# Notebook: an antibody Fv against the RNA-binding protein YhbY

## The starting design and how it sits

The target is YhbY, a bacterial ribosome assembly protein that binds RNA. The binder is an antibody Fv with a heavy chain variable domain (HC) and a light chain variable domain (LC). Every structure and every effect on binding described here is computed, not measured, so each is best read as a prediction.

Target sequence: MPLTAAQRKSLKARAHALQPVVLIGGNGLTEAVLKEIDASLKAHELIKVHVAGEDKQTRELLQAEICGQVSAEPVQAIGRMLVIYREKPASGTQGSKASSRRRTPRQTKRSFQGHE

Starting design: VH: QVQLVQSGGEVKKPGASVKVSCKASGYSISAYHTSWVRQAPGQGLEWMGWILSFLDKTNYEQKFQGRVTMTTDTSTGTAYMELRSLTSDDTAVYYCARLVYVAAGYVYIAIMDVWGQGTTVTVSS VL: DIQLTQSPDSLAVSLGERATINCKSSQSLLNSQNGENALAWYQQKPGQPPKLLIYWASTRASGVPDRFSGSGSGTDFTLTISSLQAEDVAVYYCQQAYTLPYTFGGGTKVDIK

Co-folded model of the target and the binder:
Amino acid sequence: MPLTAAQRKSLKARAHALQPVVLIGGNGLTEAVLKEIDASLKAHELIKVHVAGEDKQTRELLQAEICGQVSAEPVQAIGRMLVIYREKPASGTQGSKASSRRRTPRQTKRSFQGHE
Amino acid sequence: QVQLVQSGGEVKKPGASVKVSCKASGYSISAYHTSWVRQAPGQGLEWMGWILSFLDKTNYEQKFQGRVTMTTDTSTGTAYMELRSLTSDDTAVYYCARLVYVAAGYVYIAIMDVWGQGTTVTVSS
Amino acid sequence: DIQLTQSPDSLAVSLGERATINCKSSQSLLNSQNGENALAWYQQKPGQPPKLLIYWASTRASGVPDRFSGSGSGTDFTLTISSLQAEDVAVYYCQQAYTLPYTFGGGTKVDIK
Repeated sequence: MPLTAAQRKSLKARAHALQPVVLIGGNGLTEAVLKEIDASLKAHELIKVHVAGEDKQTRELLQAEICGQVSAEPVQAIGRMLVIYREKPASGTQGSKASSRRRTPRQTKRSFQGHE
Repeated sequence: QVQLVQSGGEVKKPGASVKVSCKASGYSISAYHTSWVRQAPGQGLEWMGWILSFLDKTNYEQKFQGRVTMTTDTSTGTAYMELRSLTSDDTAVYYCARLVYVAAGYVYIAIMDVWGQGTTVTVSS
Repeated sequence: DIQLTQSPDSLAVSLGERATINCKSSQSLLNSQNGENALAWYQQKPGQPPKLLIYWASTRASGVPDRFSGSGSGTDFTLTISSLQAEDVAVYYCQQAYTLPYTFGGGTKVDIK
């Protein structure tokens, strides 16, 4: 499901203090970079990706490709930073600790503007 | 230069299987969806499904579910489409195509930007 | 599944004249968030694979001549070749990219009159 405007605004605010966790350098969007992005989304849900050495048009193309390939939602593209979001699948008991949590799943698997 | 090169044409009997190869050059095949589309003689295009191997994902059109298997071999950069239990209705040119995503605002769609040359499969009794 | 109906099935157009190809979708392809339509157009010349021409209903792919234009919204779409050239003899297909499974129109064959 695409993000609503309210969801995007909230995620932009959360992202403001984040540091980039993935760098896309001169080799562009490789399988290794995509695996790193996928792993970072699994760990953090909301990440910044720094794109070095590309013009604005190329950075916009990269954000669309990344989000399509890893089933993530674009949040923001400012300067050389791409902010993307992917909600973790709901897990009934996984992640239970001293503080038990149940999240209402966001249905990211049902985004139909591209592939899943 | 991005390119997809497919295996040569095949003649099969009803009930047999066919496995078509699609070799990518100029990009990592496992980093993009590879779509398969067929075209029966004198007919239009029919989407069969896609594979995205780095996430172990496939999506098959319902009429092919159970008869089709799509795989990749990352060491050779090659995608494969195997279609089983062939009938004469499966006579067609089979294409592989790279899927890429294009955005308009915060929304993106998938398009097939690079296509293989096609593989003719003829099923005759 | 989304059905796409193209018309006409074939047309013959004199060199330098306009060719108009229609595609009708069984449901809306409009994304209300961006006001854009999830429709692509492909060209298939004889003996060749399809080639992407247009996406988002009206955006030309890289390298596509500006005589090719797309328009329309919702369920009704048009591909226009403003001045037909000899190399434009082909079958043209619309494709919806709104939801899986992806589907194509039946094709429109364009010939020189």

Residues are counted straight along each chain as shown, not by an antibody numbering scheme.

In the model, HC does most of the work. In CDR-H1, S30 hydrogen-bonds to target E31, Y32 packs against target E65, and H33 both packs on and hydrogen-bonds to target Q69. In CDR-H2, F54 lies on a helix surface that includes target E31, L34 and K35, while L52 packs on Q69 and L55 on D38. CDR-H3 brings three tyrosines: Y101 near target E65 and G68, Y106 on R8 and P74, and Y108 on C67, G68 and P74. LC contributes little beyond Q33, whose side chain hydrogen-bonds to the backbone of target L3.

Each design below is compared with the current lead, which at first is this starting design.

## CDR-H2 and the edge of CDR-L3

The first design carries HC W50S / LC Y102R. W50, in CDR-H2, has no steady contact with the target, and Y102, in CDR-L3, only grazes target G114. The pair is predicted to be harmless, ranking level with the current lead, which stays in place. Neither new residue finds a steady contact. The pose shifts and the LC Q33 hydrogen bond to L3 disappears. The likely reason for so small an effect is that neither original side chain was doing much at the interface.

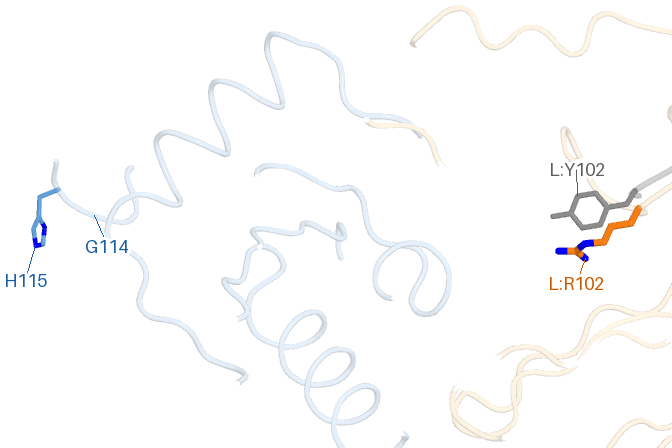
LC Y102R near target G114 and H115, with the old side chain in gray, the new one in orange and the target's residues in blue. These views use one predicted model apiece and draw its polar contacts as dashes; the text counts only contacts that most of the models share.

## Tyrosines of CDR-H1 and CDR-H3

The next design carries HC Y32R / LC T99P. Y32 packs its ring on target E65; T99, in CDR-L3, makes only slight contact with F112. This design ranks far lower, and the lead is unchanged. The model no longer places the binder reliably, so no new contacts can be read. Arginine's positive charge might have suited E65, so the loss of the aromatic ring is a plausible cause, though T99P could share the blame.

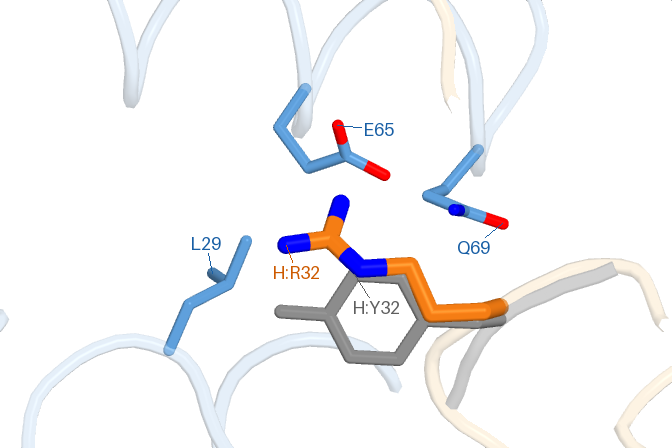
HC Y32R, laid onto the earlier design's pose, with target L29, E65 and Q69.

Next come HC Y106Q / LC L100M. Y106 packs on target R8 and P74, while L100 in CDR-L3 has no steady contact. The pair is expected to hurt badly and is set aside. Again there is no dependable pose to inspect. Glutamine is polar and lacks a ring to lay against P74 and R8, which probably matters more than a change at a residue without contacts, but the two were not tested apart.

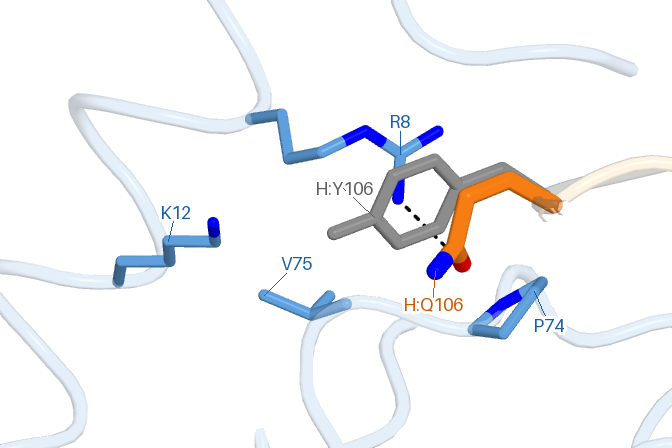
HC Y106Q with target R8, K12, P74 and V75.

## CDR-H1 at target Q69

This design joins HC H33K / LC L100N. H33 packs on target Q69 and hydrogen-bonds to it; L100 still touches nothing steadily. The result ranks far higher and becomes the current lead, so both mutations are carried forward. The K33 side chain now hydrogen-bonds to the backbone of target G68, and its own backbone bonds to Q69. The backbone of HC L99 also gains a bond to Q69, while L52 loses its packing there. N100 makes slight contact with target E116. Lysine's longer, charged side chain may explain the new bond to G68, but the gain belongs to the pair.

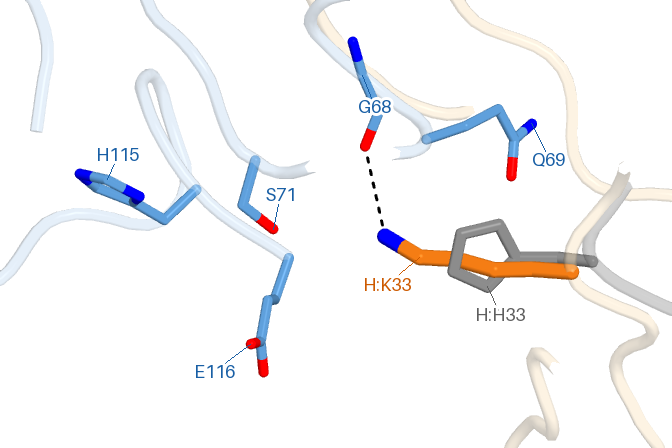
HC H33K with target G68, Q69, S71, H115 and E116.

## CDR-H1 and CDR-H3 around target E65 and C67

Two tyrosines change together in HC Y32D / HC Y108D. Y32 packs on target E65, and Y108 packs on C67 and P74. This design is predicted to be strongly harmful, and the lead holds. No believable pose remains. Both mutations replace a ring with a short, negatively charged side chain, and at position 32 that charge would face the like charge of E65, a likely penalty.

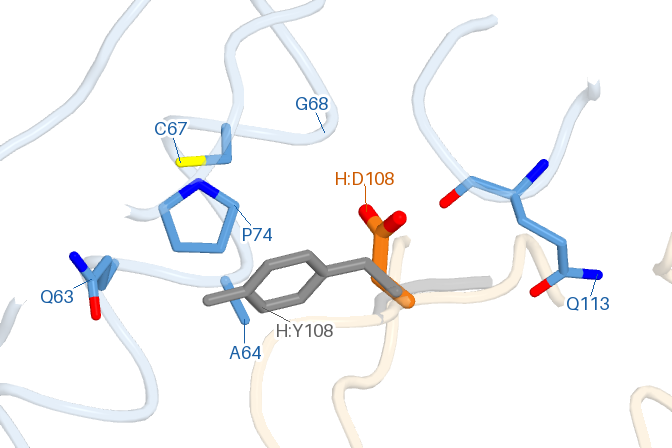
HC Y108D, laid onto the earlier design's pose, with target Q63, A64, C67, G68, P74 and Q113.

Next is HC Y101I / LC Q33Y. Y101 packs on target G68 and Q69 and makes a backbone hydrogen bond to E65; the LC Q33 side chain bonds to the backbone of L3. The design ranks far below the lead and is dropped. The predicted complex is too uncertain to show what either new residue does. Isoleucine is greasy but has no aromatic ring, which may be why it cannot stand in for Y101, although the loss of Q33 is mixed into the same result.

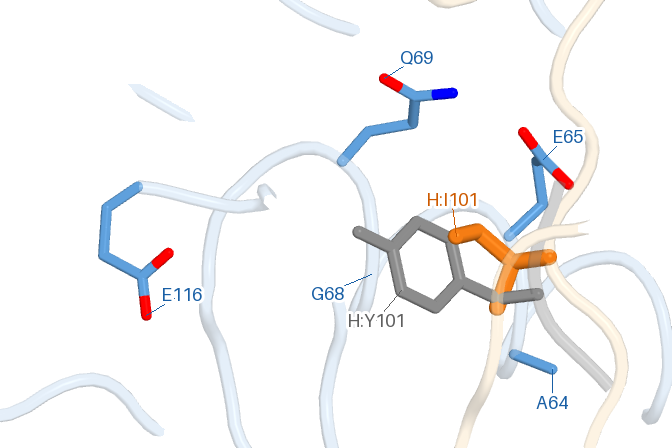
HC Y101I with target A64, E65, G68, Q69 and E116.

HC S30Y / HC Y32E alters two CDR-H1 residues. S30 hydrogen-bonds to target E31, and Y32 packs on E65. The pair is expected to be very damaging, so the lead does not change. The new contacts cannot be trusted. Glutamate beside E65 sets two negative charges near each other and gives up the ring, a probable source of trouble; what S30Y adds is unknown.

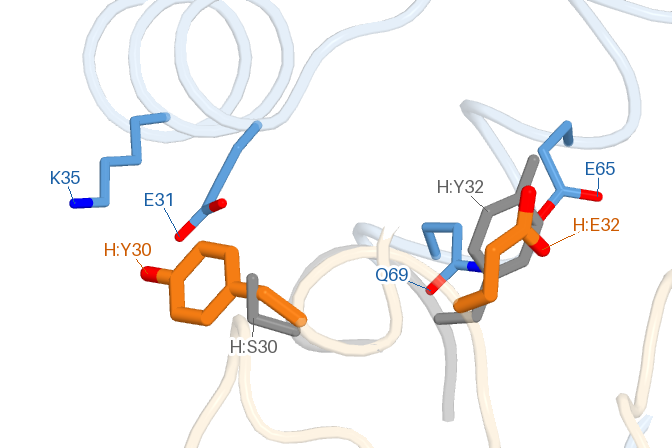
HC S30Y / HC Y32E with target E31, K35, E65 and Q69.

## CDR-H2 on the target helix

Here the mutations are HC F54W / LC Y102W. F54 packs on target E31, L34, K35 and V70, while Y102 has no steady contact. The design ranks higher and becomes the current lead, with both mutations kept. W54 holds all of F54's contacts, adds packing on D38 and gains a hydrogen bond to Q69. The pose shifts: HC S28 and A31 now pack on T30, and A31 also on L29, while the backbone bonds of K33 and L99 to Q69 are lost, as is HC V100's packing on E65. Tryptophan is larger than phenylalanine and can hydrogen-bond, which fits the added contacts. W102 still touches nothing steadily.

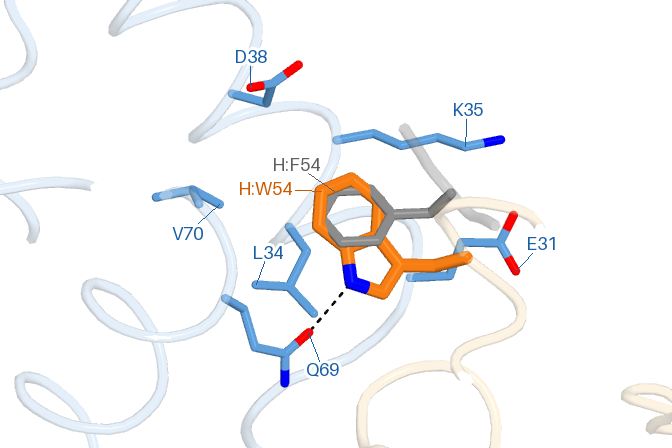
HC F54W with target E31, L34, K35, D38, Q69 and V70.

The next design carries HC L52P / HC W54R. L52 packs on target Q69, and W54 has the broad contacts just described. Together they are predicted to be severely harmful, and the lead stays. No reliable placement survives. Arginine gives up the aromatic surface and would bring positive charge close to K35, a reasonable suspect, but L52P may contribute as well.

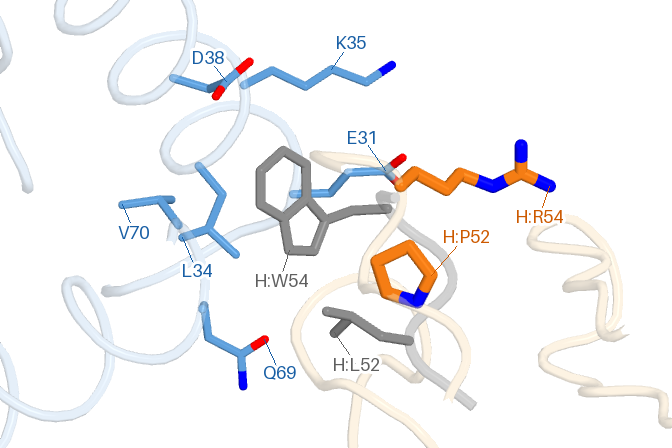
HC L52P / HC W54R with target E31, L34, K35, D38, Q69 and V70.

## CDR-H1, CDR-H2 and CDR-H3 together

HC Y32N / HC L55Y comes next. In the current lead, Y32 packs on target L29 and E65, and L55 has only a faint contact with Q69. This design ranks lower, by a plain margin, and is not kept. This time the pose can be read: N32 hydrogen-bonds to E65 and Y55 packs on D38, but the binder shifts, and S28 and A31 lose packing on T30 and L29 respectively. One hydrogen bond may not repay the loss of Y32's ring, though L55Y clouds the comparison.

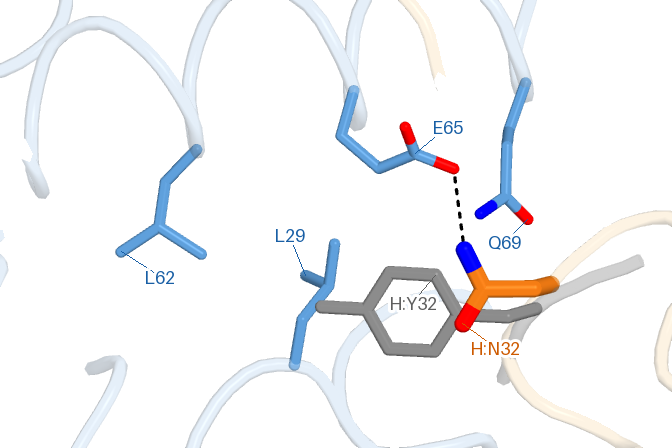
HC Y32N with target L29, L62, E65 and Q69.

HC W54H / HC Y108M follows. W54 spans the helix contacts and bonds to Q69, while Y108 packs on target A64, C67 and P74. The pair ranks far lower, so the lead remains. The model offers no firm pose. Histidine is a smaller ring than tryptophan, and methionine lacks the hydroxyl group of tyrosine; either loss could weaken the predicted interface, and this design cannot say which dominates.

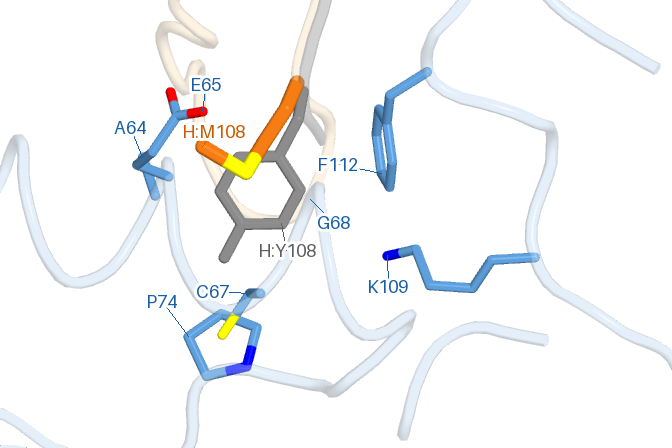
HC Y108M, laid onto the earlier design's pose, with target A64, E65, C67, G68, P74, K109 and F112.

## CDR-H1 beside target T30 and E31

HC A31L / LC P101N is next. A31 packs on target L29 and T30 and makes a backbone hydrogen bond to Q69; P101, in CDR-L3, has no steady contact. The pair is expected to help and becomes the current lead, with both mutations carried forward. L31 packs on T30 and E31 and keeps the backbone bond to Q69. N101 finds no steady contact. In the shifted pose, S28 loses T30, Y32 loses L29 and LC Q33 loses P2. Leucine's larger greasy side chain may improve the local packing, but the contacts show a trade rather than a clear gain.

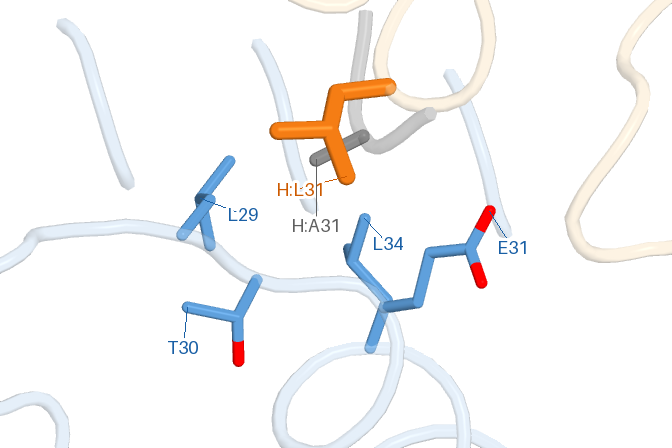
HC A31L with target L29, T30, E31 and L34.

The design after it carries HC S30F / HC L52F. S30 now only brushes target E31, while L52 packs on Q69. This combination is predicted to be strongly harmful, and the lead is unchanged. There is no solid pose from which to read contacts. Two bulky rings may be too large for the space available, but that remains a guess.

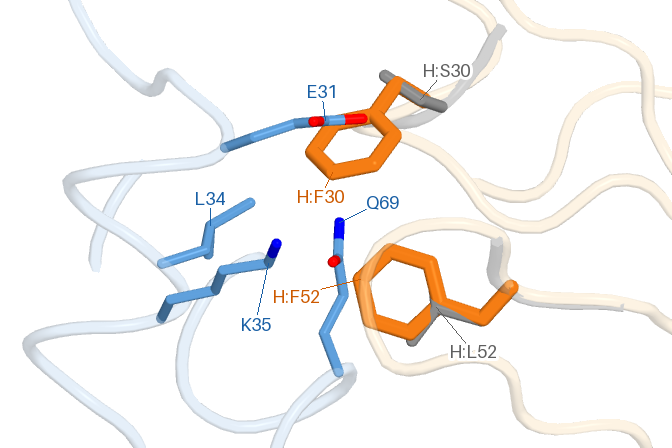
HC S30F / HC L52F, laid onto the earlier design's pose, with target E31, L34, K35 and Q69.

## CDR-H2 position 54 and its partners

HC W54F / LC N100L puts back the starting residue at both positions. W54 packs on target E31, L34, K35, D38 and V70 and bonds to Q69; N100 lightly touches H115 and E116. The design ranks far lower, and the lead stands. F54 keeps E31, L34 and K35 but loses the rest, while L100 packs on H115 and E116. K33 regains bonds to G68 and Q69, yet L31's backbone bond to Q69, L52's packing on Q69 and Y101's packing on E65 all go. The smaller ring, unable to hydrogen-bond, probably hurts, but the contacts alone do not explain so large a drop.

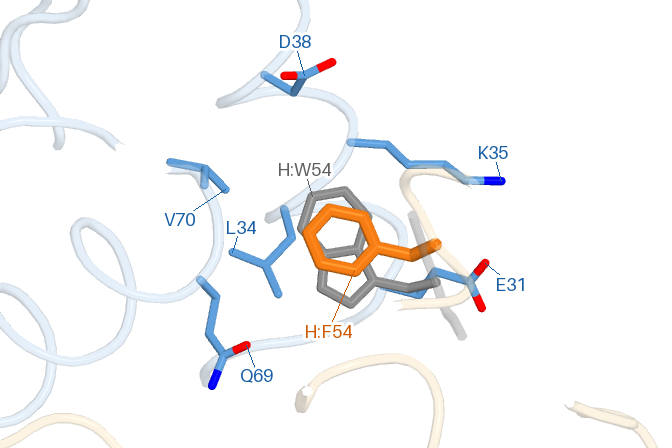
HC W54F with target E31, L34, K35, D38, Q69 and V70.

HC W54M / HC V102S tests the same spot with another partner. W54's contacts are as before, and V102, in CDR-H3, slightly touches target A64. The pair is expected to hurt, plainly though less severely, and is not adopted. M54 also keeps only E31, L34 and K35, and S102 has no steady contact. L31 gains packing on L34 and K33 regains its bonds to G68 and Q69, but L31's backbone bond and L52's packing on Q69 are lost. Methionine is greasy but not aromatic, which may be why it falls short of tryptophan.

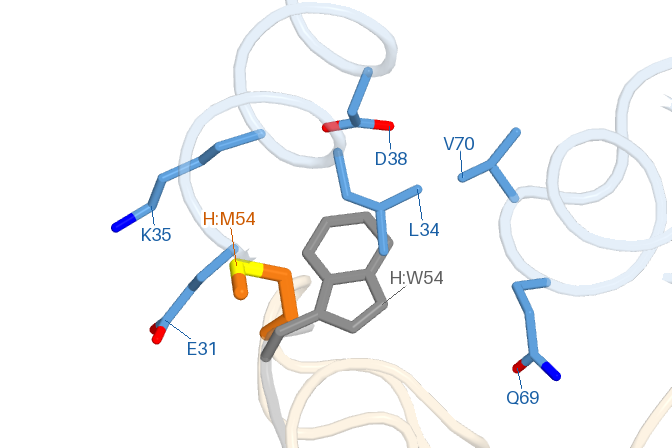
HC W54M with target E31, L34, K35, D38, Q69 and V70.

## The whole interface

The overall best is the design that introduced HC A31L / LC P101N. It also carries HC H33K, HC F54W, LC L100N and LC Y102W, and it is predicted to rank far above the starting design.

Best design: VH: QVQLVQSGGEVKKPGASVKVSCKASGYSISLYKTSWVRQAPGQGLEWMGWILSWLDKTNYEQKFQGRVTMTTDTSTGTAYMELRSLTSDDTAVYYCARLVYVAAGYVYIAIMDVWGQGTTVTVSS VL: DIQLTQSPDSLAVSLGERATINCKSSQSLLNSQNGENALAWYQQKPGQPPKLLIYWASTRASGVPDRFSGSGSGTDFTLTISSLQAEDVAVYYCQQAYTNNWTFGGGTKVDIK

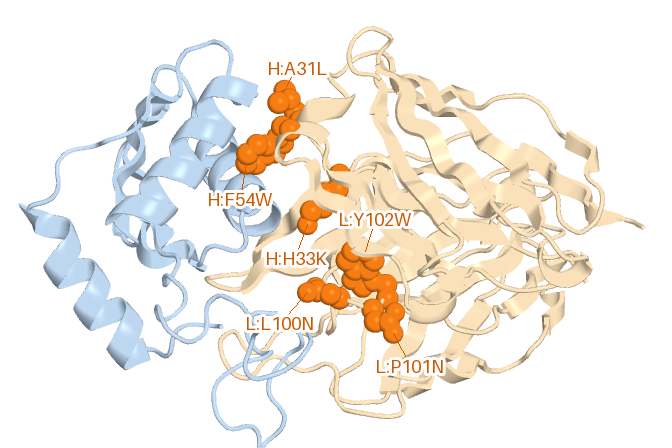
The whole final complex, with the target in pale blue, the binder in pale orange, and the side chains that differ from the start as orange spheres.

## What this target wants from a binder

The predictions favor an interface carried by HC. At position 54, a large aromatic side chain that can also hydrogen-bond suits the helix residues E31, L34, K35 and D38, along with V70 and Q69. Tryptophan is favored there, while phenylalanine, methionine, histidine and arginine all rank lower, each tested with a partner mutation.

Position 32 favors tyrosine against target E65. Arginine, aspartate, glutamate and asparagine all fare worse in their pairs, so neither opposite charge nor a hydrogen bond appears to replace the ring. Tyrosine is also the safer choice at 101, 106 and 108. Y106 packs on R8, P74 and V75 and bonds to K12, while the Y108 side chain bonds to the backbone of C67 and A72. The replacements tried at these three positions all came in harmful pairs.

Leucine at 31 and 52 fits the favored model; proline or phenylalanine at 52 and an aromatic at 30 are best avoided, though none was tested alone. Lysine at 33 arrived with a large predicted gain, but it has no listed contact in the best design, so its role is uncertain. The LC changes at 100, 101 and 102 remain unproven too, since each came with an HC mutation and none makes more than slight contact in the best design.